Q: What are the target and the starting binder?

A: The target is a 4'-phosphopantetheinyl transferase superfamily protein from Cyanobacteriota: MLQFESKIAVKGIGIDITSIERISRLIERYDRQTLALLFAEKEINFCQLTSNPQQAYALCFAAKEAVAKALGTGLAEMDWNEIEVQIMPEKLTINLSGQATTQAEKRGIKNWLVTWFSWDNHVLVHVVAI

The binder is a nanobody, numbered sequentially along its chain: QVQLVESGGRLVQTGGSLRLSCAASGDTSSIHTNGWFRQAPGKEREFVAAIYSIVERTYYADSVAGRFTISRDNAKNTVALQMNSLKPEDTAIYYCAASRGMRNVYSMEYWGQGTQVTVSS

Co-folded model of the target and the binder:
């Protein structure tokens, strides 16, 4: 009998809880050009078109923090907008570019498993790098 | 352009504390990334600490985590490095650095001239 083993090597784990109100104040304080330092253009476009932009931005922010924690480097080694979050009805997808891609490749990371939850004034994002 | 001037480096004893300051002048309105680096004799410059003002986050090299604290005073346009529990291996020239936007620490645009910190046994 052949034993099938699916090898999934966890390369990192990150979690972040972010206040929606904190992010609301951030996005009200800064113009779009400054927000583009934190968020990719596709993120900004999507968040501004949703029915709850403040929550959408908070999810993107928390996901970037969680990814950075999973990489073990924090965001000191990459630009924040190099971690792009794609929000879908029941799924968050992580797309990397620039130095964020380089850091993930150095660790052999090929994909991201993302779990998220929101309540009241908070969002939680948990990522597993594989 | 942006000019950075460090101050506060001096000789201190092992276990002592020291506070470095970095004053920024010029067109500083777009500076959102600040950091401290150091270079010991015969070694390459290494990252010490960074502060990202827009997101209010700080990062530290493992060798200094828990002993050093980076802070920024927006009103005075200064960045400080509080160094506690100093060790002889902290002896180095300390440089402040800054960059426009939110840049990784390997892409710093502006650098000070450095201030010497010497920790005696």
């Amino acid at each position: 009998m052949l034993q099938f083993e699916s090898k999934i090597a966890v390369k990192g784990i990150g979690i972040d809880i972010t206040s929606i109100e904190r992010i609301s104040r951030l996005i009200e304080r800064y113009d779009r050009q400054t927000l583009a330092l934190l968020f990719a253009e596709k993120e900004i476009n999507f968040c501004q078109l949703t029915s709850n932009p403040q929550q959408a931005y908070a999810l993107c922010f928390a996901a970037k923090e969680a990814v950075a924690k999973a990489l073990g480097t924090g965001l000191a080694e990459m630009d924040w907008n190099e971690i792009e979050v794609q929000i879908m009805p029941e799924k968050l997808t992580i797309n990397l570019s620039g130095q964020a891609t380089t850091q993930a490749e150095k660790r052999g990371i090929k994909n991201w498993l993302v779990t998220w939850f929101s309540w009241d004034n908070h969002v939680l994002v948990h990522v597993v790098a594989i | 352009q942006v000019q950075l001037v460090e101050s506060g480096g001096r000789l201190v004893q092992t276990g002592g504390s020291l506070r470095l300051s970095c004053a920024a002048s010029g067109d500083t309105s777009s500076i959102h990334t600040n950091g401290w680096f150091r270079q010991a004799p015969g070694k390459e410059r290494e990252f010490v600490a960074a502060i990202y003002s827009i997101v209010e986050r700080t990062y530290y090299a493992d060798s200094v985590a828990g002993r050093f604290t980076i802070s920024r005073d927006n009103a005075k346009n200064t960045v400080a490095l509080q160094m506690n529990s100093l060790k002889p291996e902290d002896t180095a020239i300390y440089y402040c650095a800054a960059s426009r936007g939110m840049r990784n620490v390997y892409s710093m645009e502006y650098w000070g001239q450095g201030t010497q910190v010497t920790v005696s046994s």

Q: Where do they meet?

A: The nanobody's CDR2 and CDR3 loops cover a largely helical site. The target offers hydrophobic L37, L38, F61 and W80, charged R22 and E65, and a stretch from G74 to D79 with accessible backbone. All structures and effects here come from prediction, and real binding may differ.

Q: In CDR2, the binder's Y59 rests against target A76. What does Y59W do?

A: Predicted affinity is lower, and the variant has no reliable pose. The larger ring may not fit there.

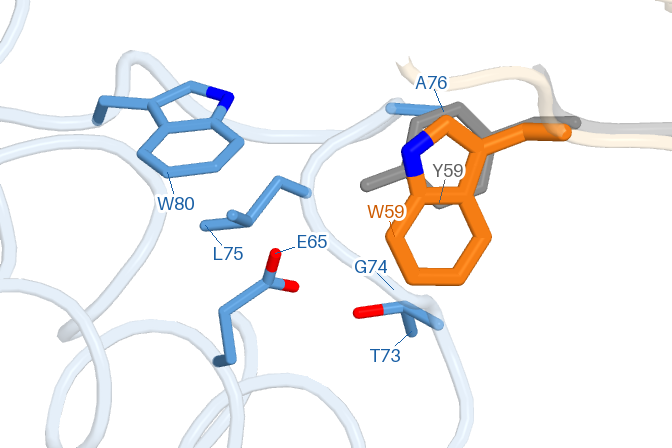
Y59W near target L75, A76 and W80, with the old side chain gray, the new one orange and target residues blue. Here and below, any dashes link polar atoms that lie close in one sampled model; the discussion ignores those that don't recur across predictions.

Q: The binder's R57 forms a salt bridge with target E65 but lies near the positive R22. What about R57E?

A: The change is predicted to be advantageous, and this variant becomes the parent, the design that further changes build on. E57 pairs with R22 and touches target W80, though it now faces the like charge of E65. Binder I54 also reaches target T34. The added packing may tip the balance.

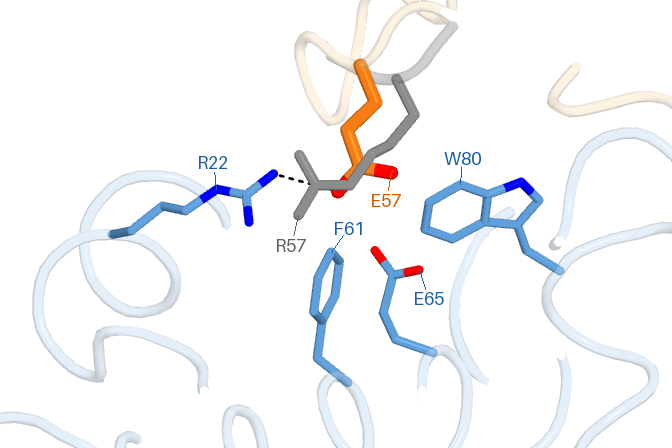
R57E with target R22, E65 and W80.

Q: Binder V55 contacts target L38, F61 and W80, and its backbone hydrogen-bonds to R22. How does V55Y fare?

A: Predicted affinity is much lower, so valine stays. With no dependable pose, the cause is unclear.

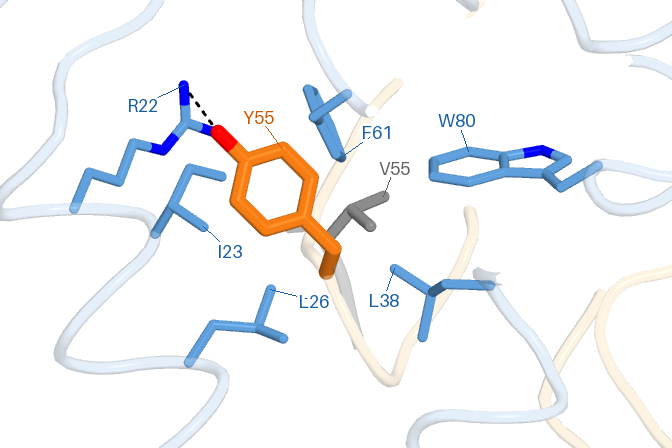
V55Y with target R22, L38, F61 and W80.

Q: In CDR3, Y106 lies against target E77. And Y106E?

A: It is predicted to be damaging. The glutamate puts a negative charge beside E77, probably causing repulsion, and binder Y52 loses contact with target A76.

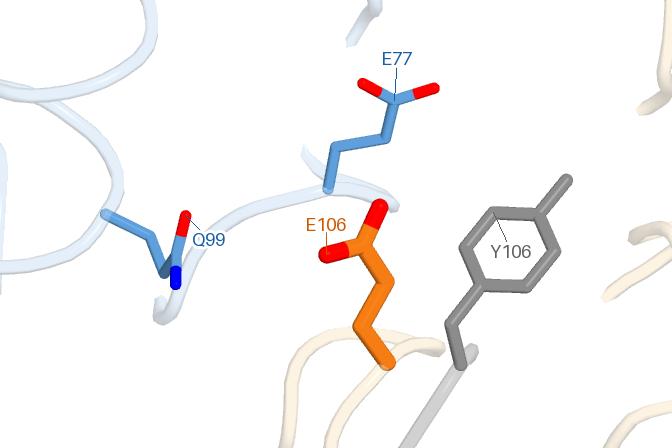
Y106E with target E77 and Q99.

Q: Binder I54 sits against target Y30, T34 and L38. What happens with I54T?

A: Predicted affinity falls. Threonine keeps only Y30, and the smaller, more polar side chain presumably covers this patch less well, despite new contacts elsewhere.

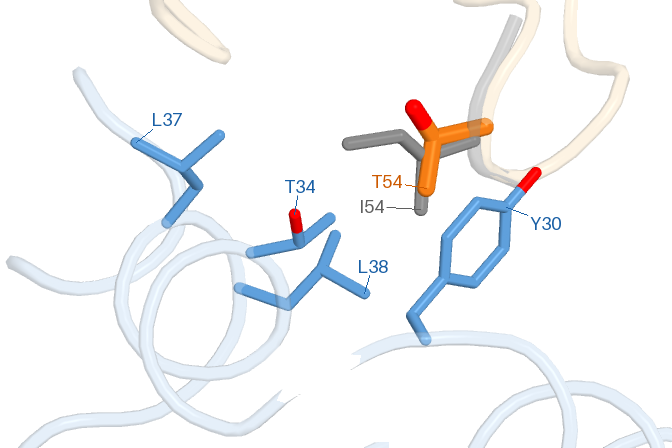
I54T with target Y30, T34 and L38.

Q: Binder N104 touches target E77 and M78, with hydrogen bonds to E77's backbone and from its own backbone to D79. What does N104S do?

A: Predicted affinity is higher, making this the new parent. Serine keeps the packing and the D79 bond, hydrogen-bonds to the backbone of target A76 instead of E77, and adds a backbone-to-backbone bond with M78. A smaller side chain may let the chains lie closer.

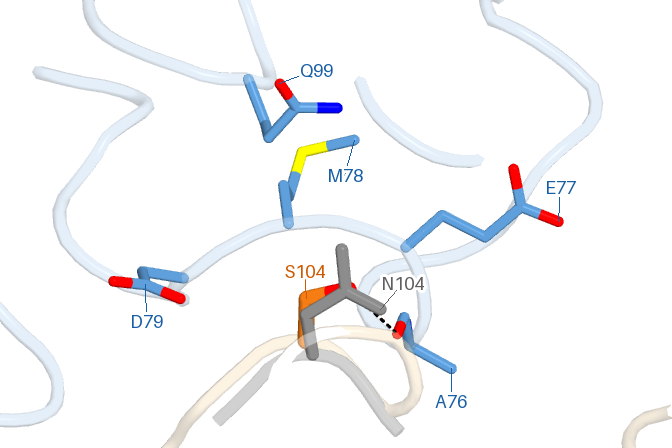
N104S with target A76, E77, M78 and D79.

Q: What about V55Y on this parent, replacing the valine that meets target L38, F61 and W80?

A: This time it is predicted to be advantageous, and it is kept. Y55 hydrogen-bonds to target R22 and lies against R22, I23, L26, F61 and W80, apparently filling more of the site. Binder E56 and Y59 gain hydrogen bonds to R22 and the L75 backbone, respectively, while the E57 salt bridge and the S104 bond to A76 disappear. Only N104S separates this variant from the earlier V55Y, so the effect seems to depend on context, though the contacts do not show why.

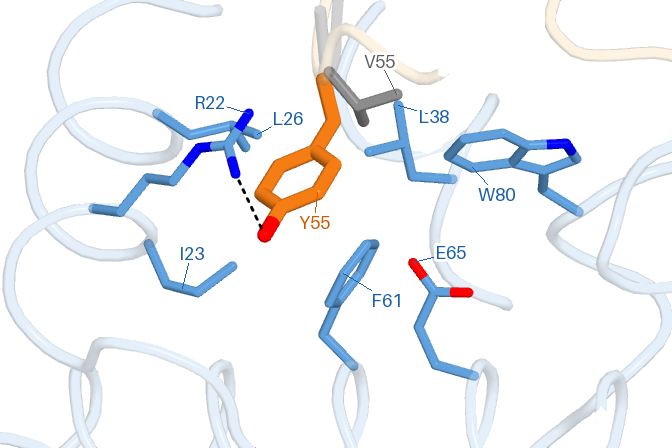
V55Y with target R22, I23, L26, F61 and W80.

Q: With binder Y55 bonded to target R22 and nestled among those hydrophobic residues, how does Y55H do?

A: It is predicted to be severely damaging, and no convincing pose emerges. Histidine is shorter and more polar, and may reproduce neither tyrosine's reach nor its packing.

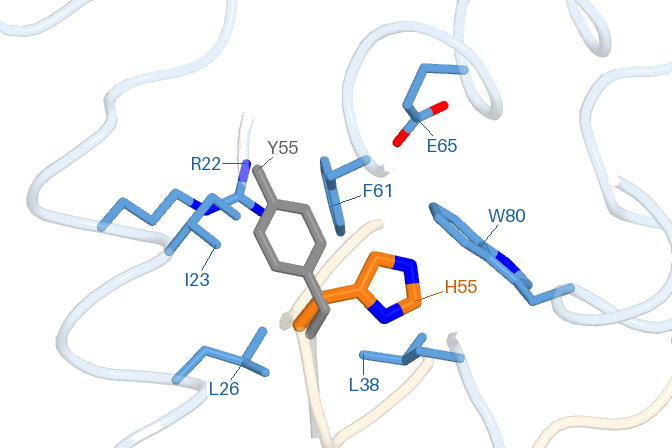
Y55H with target R22, I23, L26 and F61.

Q: In CDR1, H32 only grazes target L37. What about H32F?

A: Predicted affinity is lower. F32 reaches target Y30, T34 and L38, but CDR2 contacts shift: binder I54 trades Y30 for L26, and Y52 trades A76 and W80 for L75. The ring may compete for surface that I54 already covers.

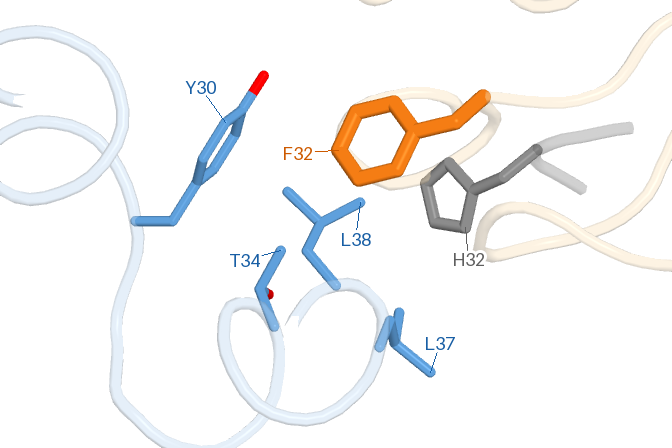
H32F with target Y30, T34, L37 and L38.

Q: Binder E57 now touches target W80 and sits near the negative E65. What does reverting it with E57R do?

A: The reversal is predicted to be advantageous and gives the new parent. Arginine restores the E65 salt bridge and still touches W80, though it is again near R22 and binder Y55 loses its W80 contact. Glutamate had lost its R22 pairing when Y55 arrived, which probably explains the switch in preferred charge.

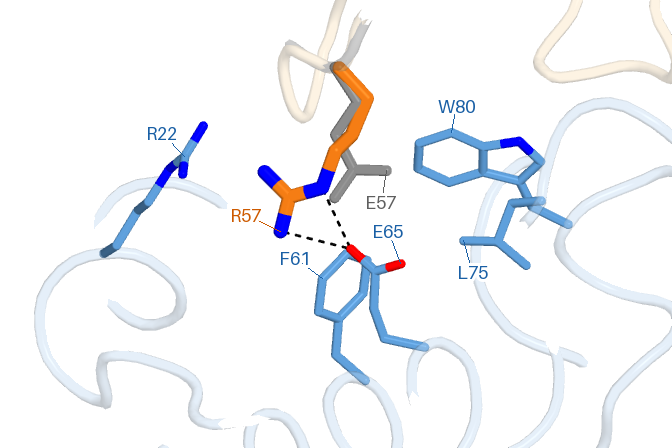
E57R with target R22, E65 and W80.

Q: Binder Y52 leans on target A76 and W80. And Y52D?

A: Predicted affinity drops sharply, with no trustworthy pose. Aspartate likely removes the aromatic packing and places a charge against nonpolar surface.

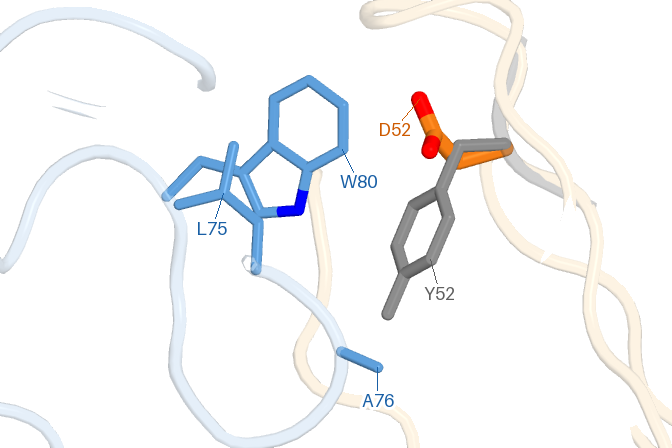
Y52D, overlaid on the parent's pose, with target L75, A76 and W80.

Q: In CDR3, G101 just brushes target L37. What comes of G101S?

A: The change is predicted to be damaging. Serine makes the same faint contact and binder H32 settles against L37, neither of which explains the loss. The loop may need glycine's flexibility.

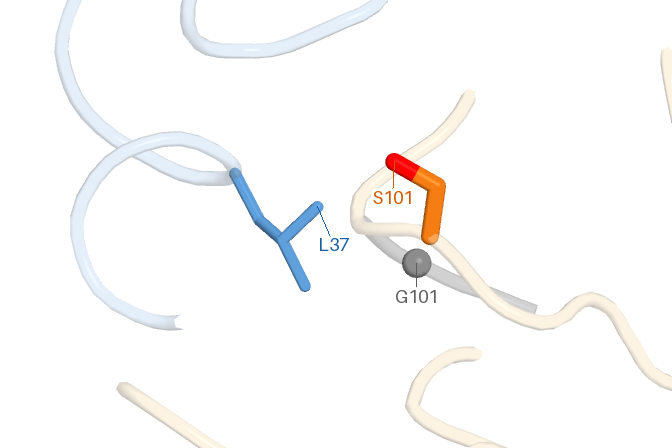
G101S with target L37.

Q: Binder Y55 hydrogen-bonds to target R22 and also contacts I23, L26 and F61. What about Y55S?

A: Predicted affinity is far lower. Serine touches F61 and W80 and bonds to R22 through its backbone, but loses I23 and L26. Binder Y59 also swaps its bond to the L75 backbone for one to target E65. Serine is probably too small to fill this space.

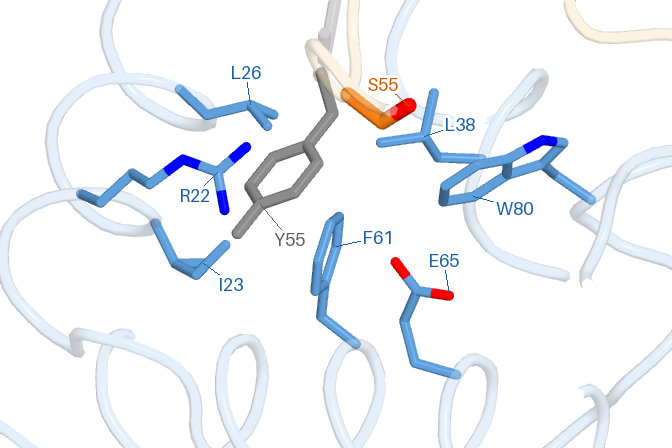
Y55S with target R22, I23, L26, F61 and W80.

Q: Binder V105 rests on target A76, and their backbones hydrogen-bond. How does V105T fare?

A: It is predicted to be very damaging, leaving the pose uncertain. Threonine has nearly valine's shape, so the likely problem is a hydroxyl where a methyl met nonpolar surface.

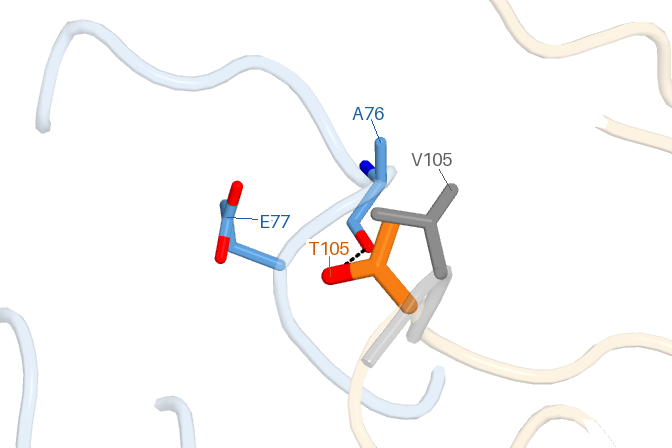
V105T with target A76 and E77.

Q: Binder S104 lies against target E77 and M78, its backbone bonding to M78 and D79. What does S104T do?

A: Predicted affinity is much lower. The contacts are unchanged and offer no explanation, though threonine's branching might strain the loop.

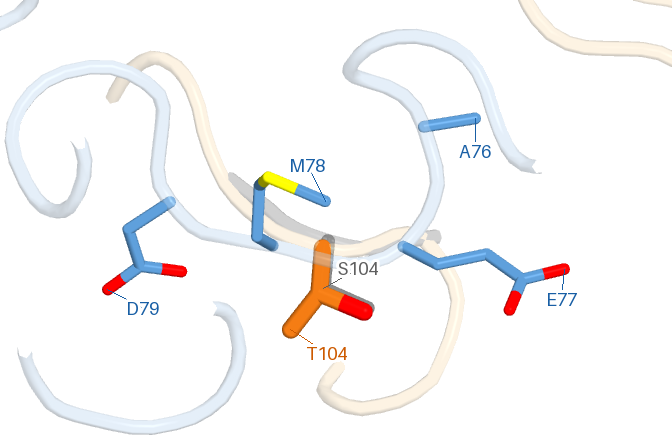
S104T with target E77, M78 and D79.

Q: Which design is best overall?

A: The one carrying V55Y and N104S, with R57 restored. Its modelled interface is confident, and its predicted affinity is far higher than at the start.

Its sequence is: QVQLVESGGRLVQTGGSLRLSCAASGDTSSIHTNGWFRQAPGKEREFVAAIYSIYERTYYADSVAGRFTISRDNAKNTVALQMNSLKPEDTAIYYCAASRGMRSVYSMEYWGQGTQVTVSS

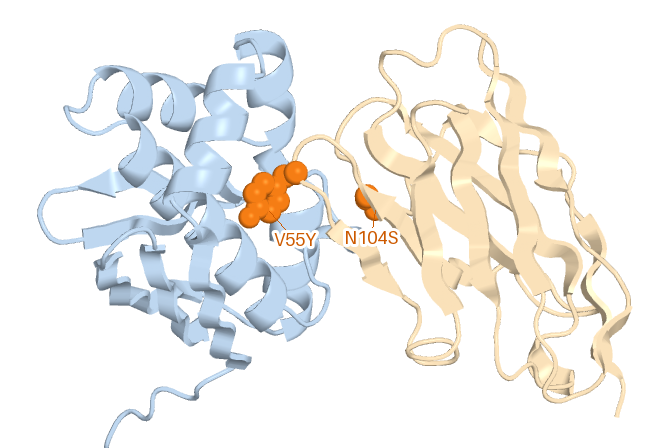
The final complex, with the target pale blue, the binder pale orange and side chains that differ from the start as orange spheres.

Q: What does this target want from a binder?

A: In CDR2, the predictions favor tyrosine at 52 against target A76 and W80, isoleucine at 54 against Y30, T34 and L38, and tyrosine at 59 along G74 to A76. With S104 present, they favor tyrosine at 55, reaching R22, I23, L26 and F61, and alongside it arginine at 57 to pair with E65.

In CDR3, they favor glycine at 101, a small, unbranched serine at 104 and a nonpolar valine at 105, the latter two bonding to the target's backbone, plus tyrosine at 106 against E77. Binder M102 contacts target L37, L38 and W80, and R103 pairs with D79, though neither is varied here.

The predictions disfavor smaller or more polar replacements at binder positions 52, 54, 55 and 105, bulkier rings at 32 and 59, threonine at 104, and a negative charge next to target E77.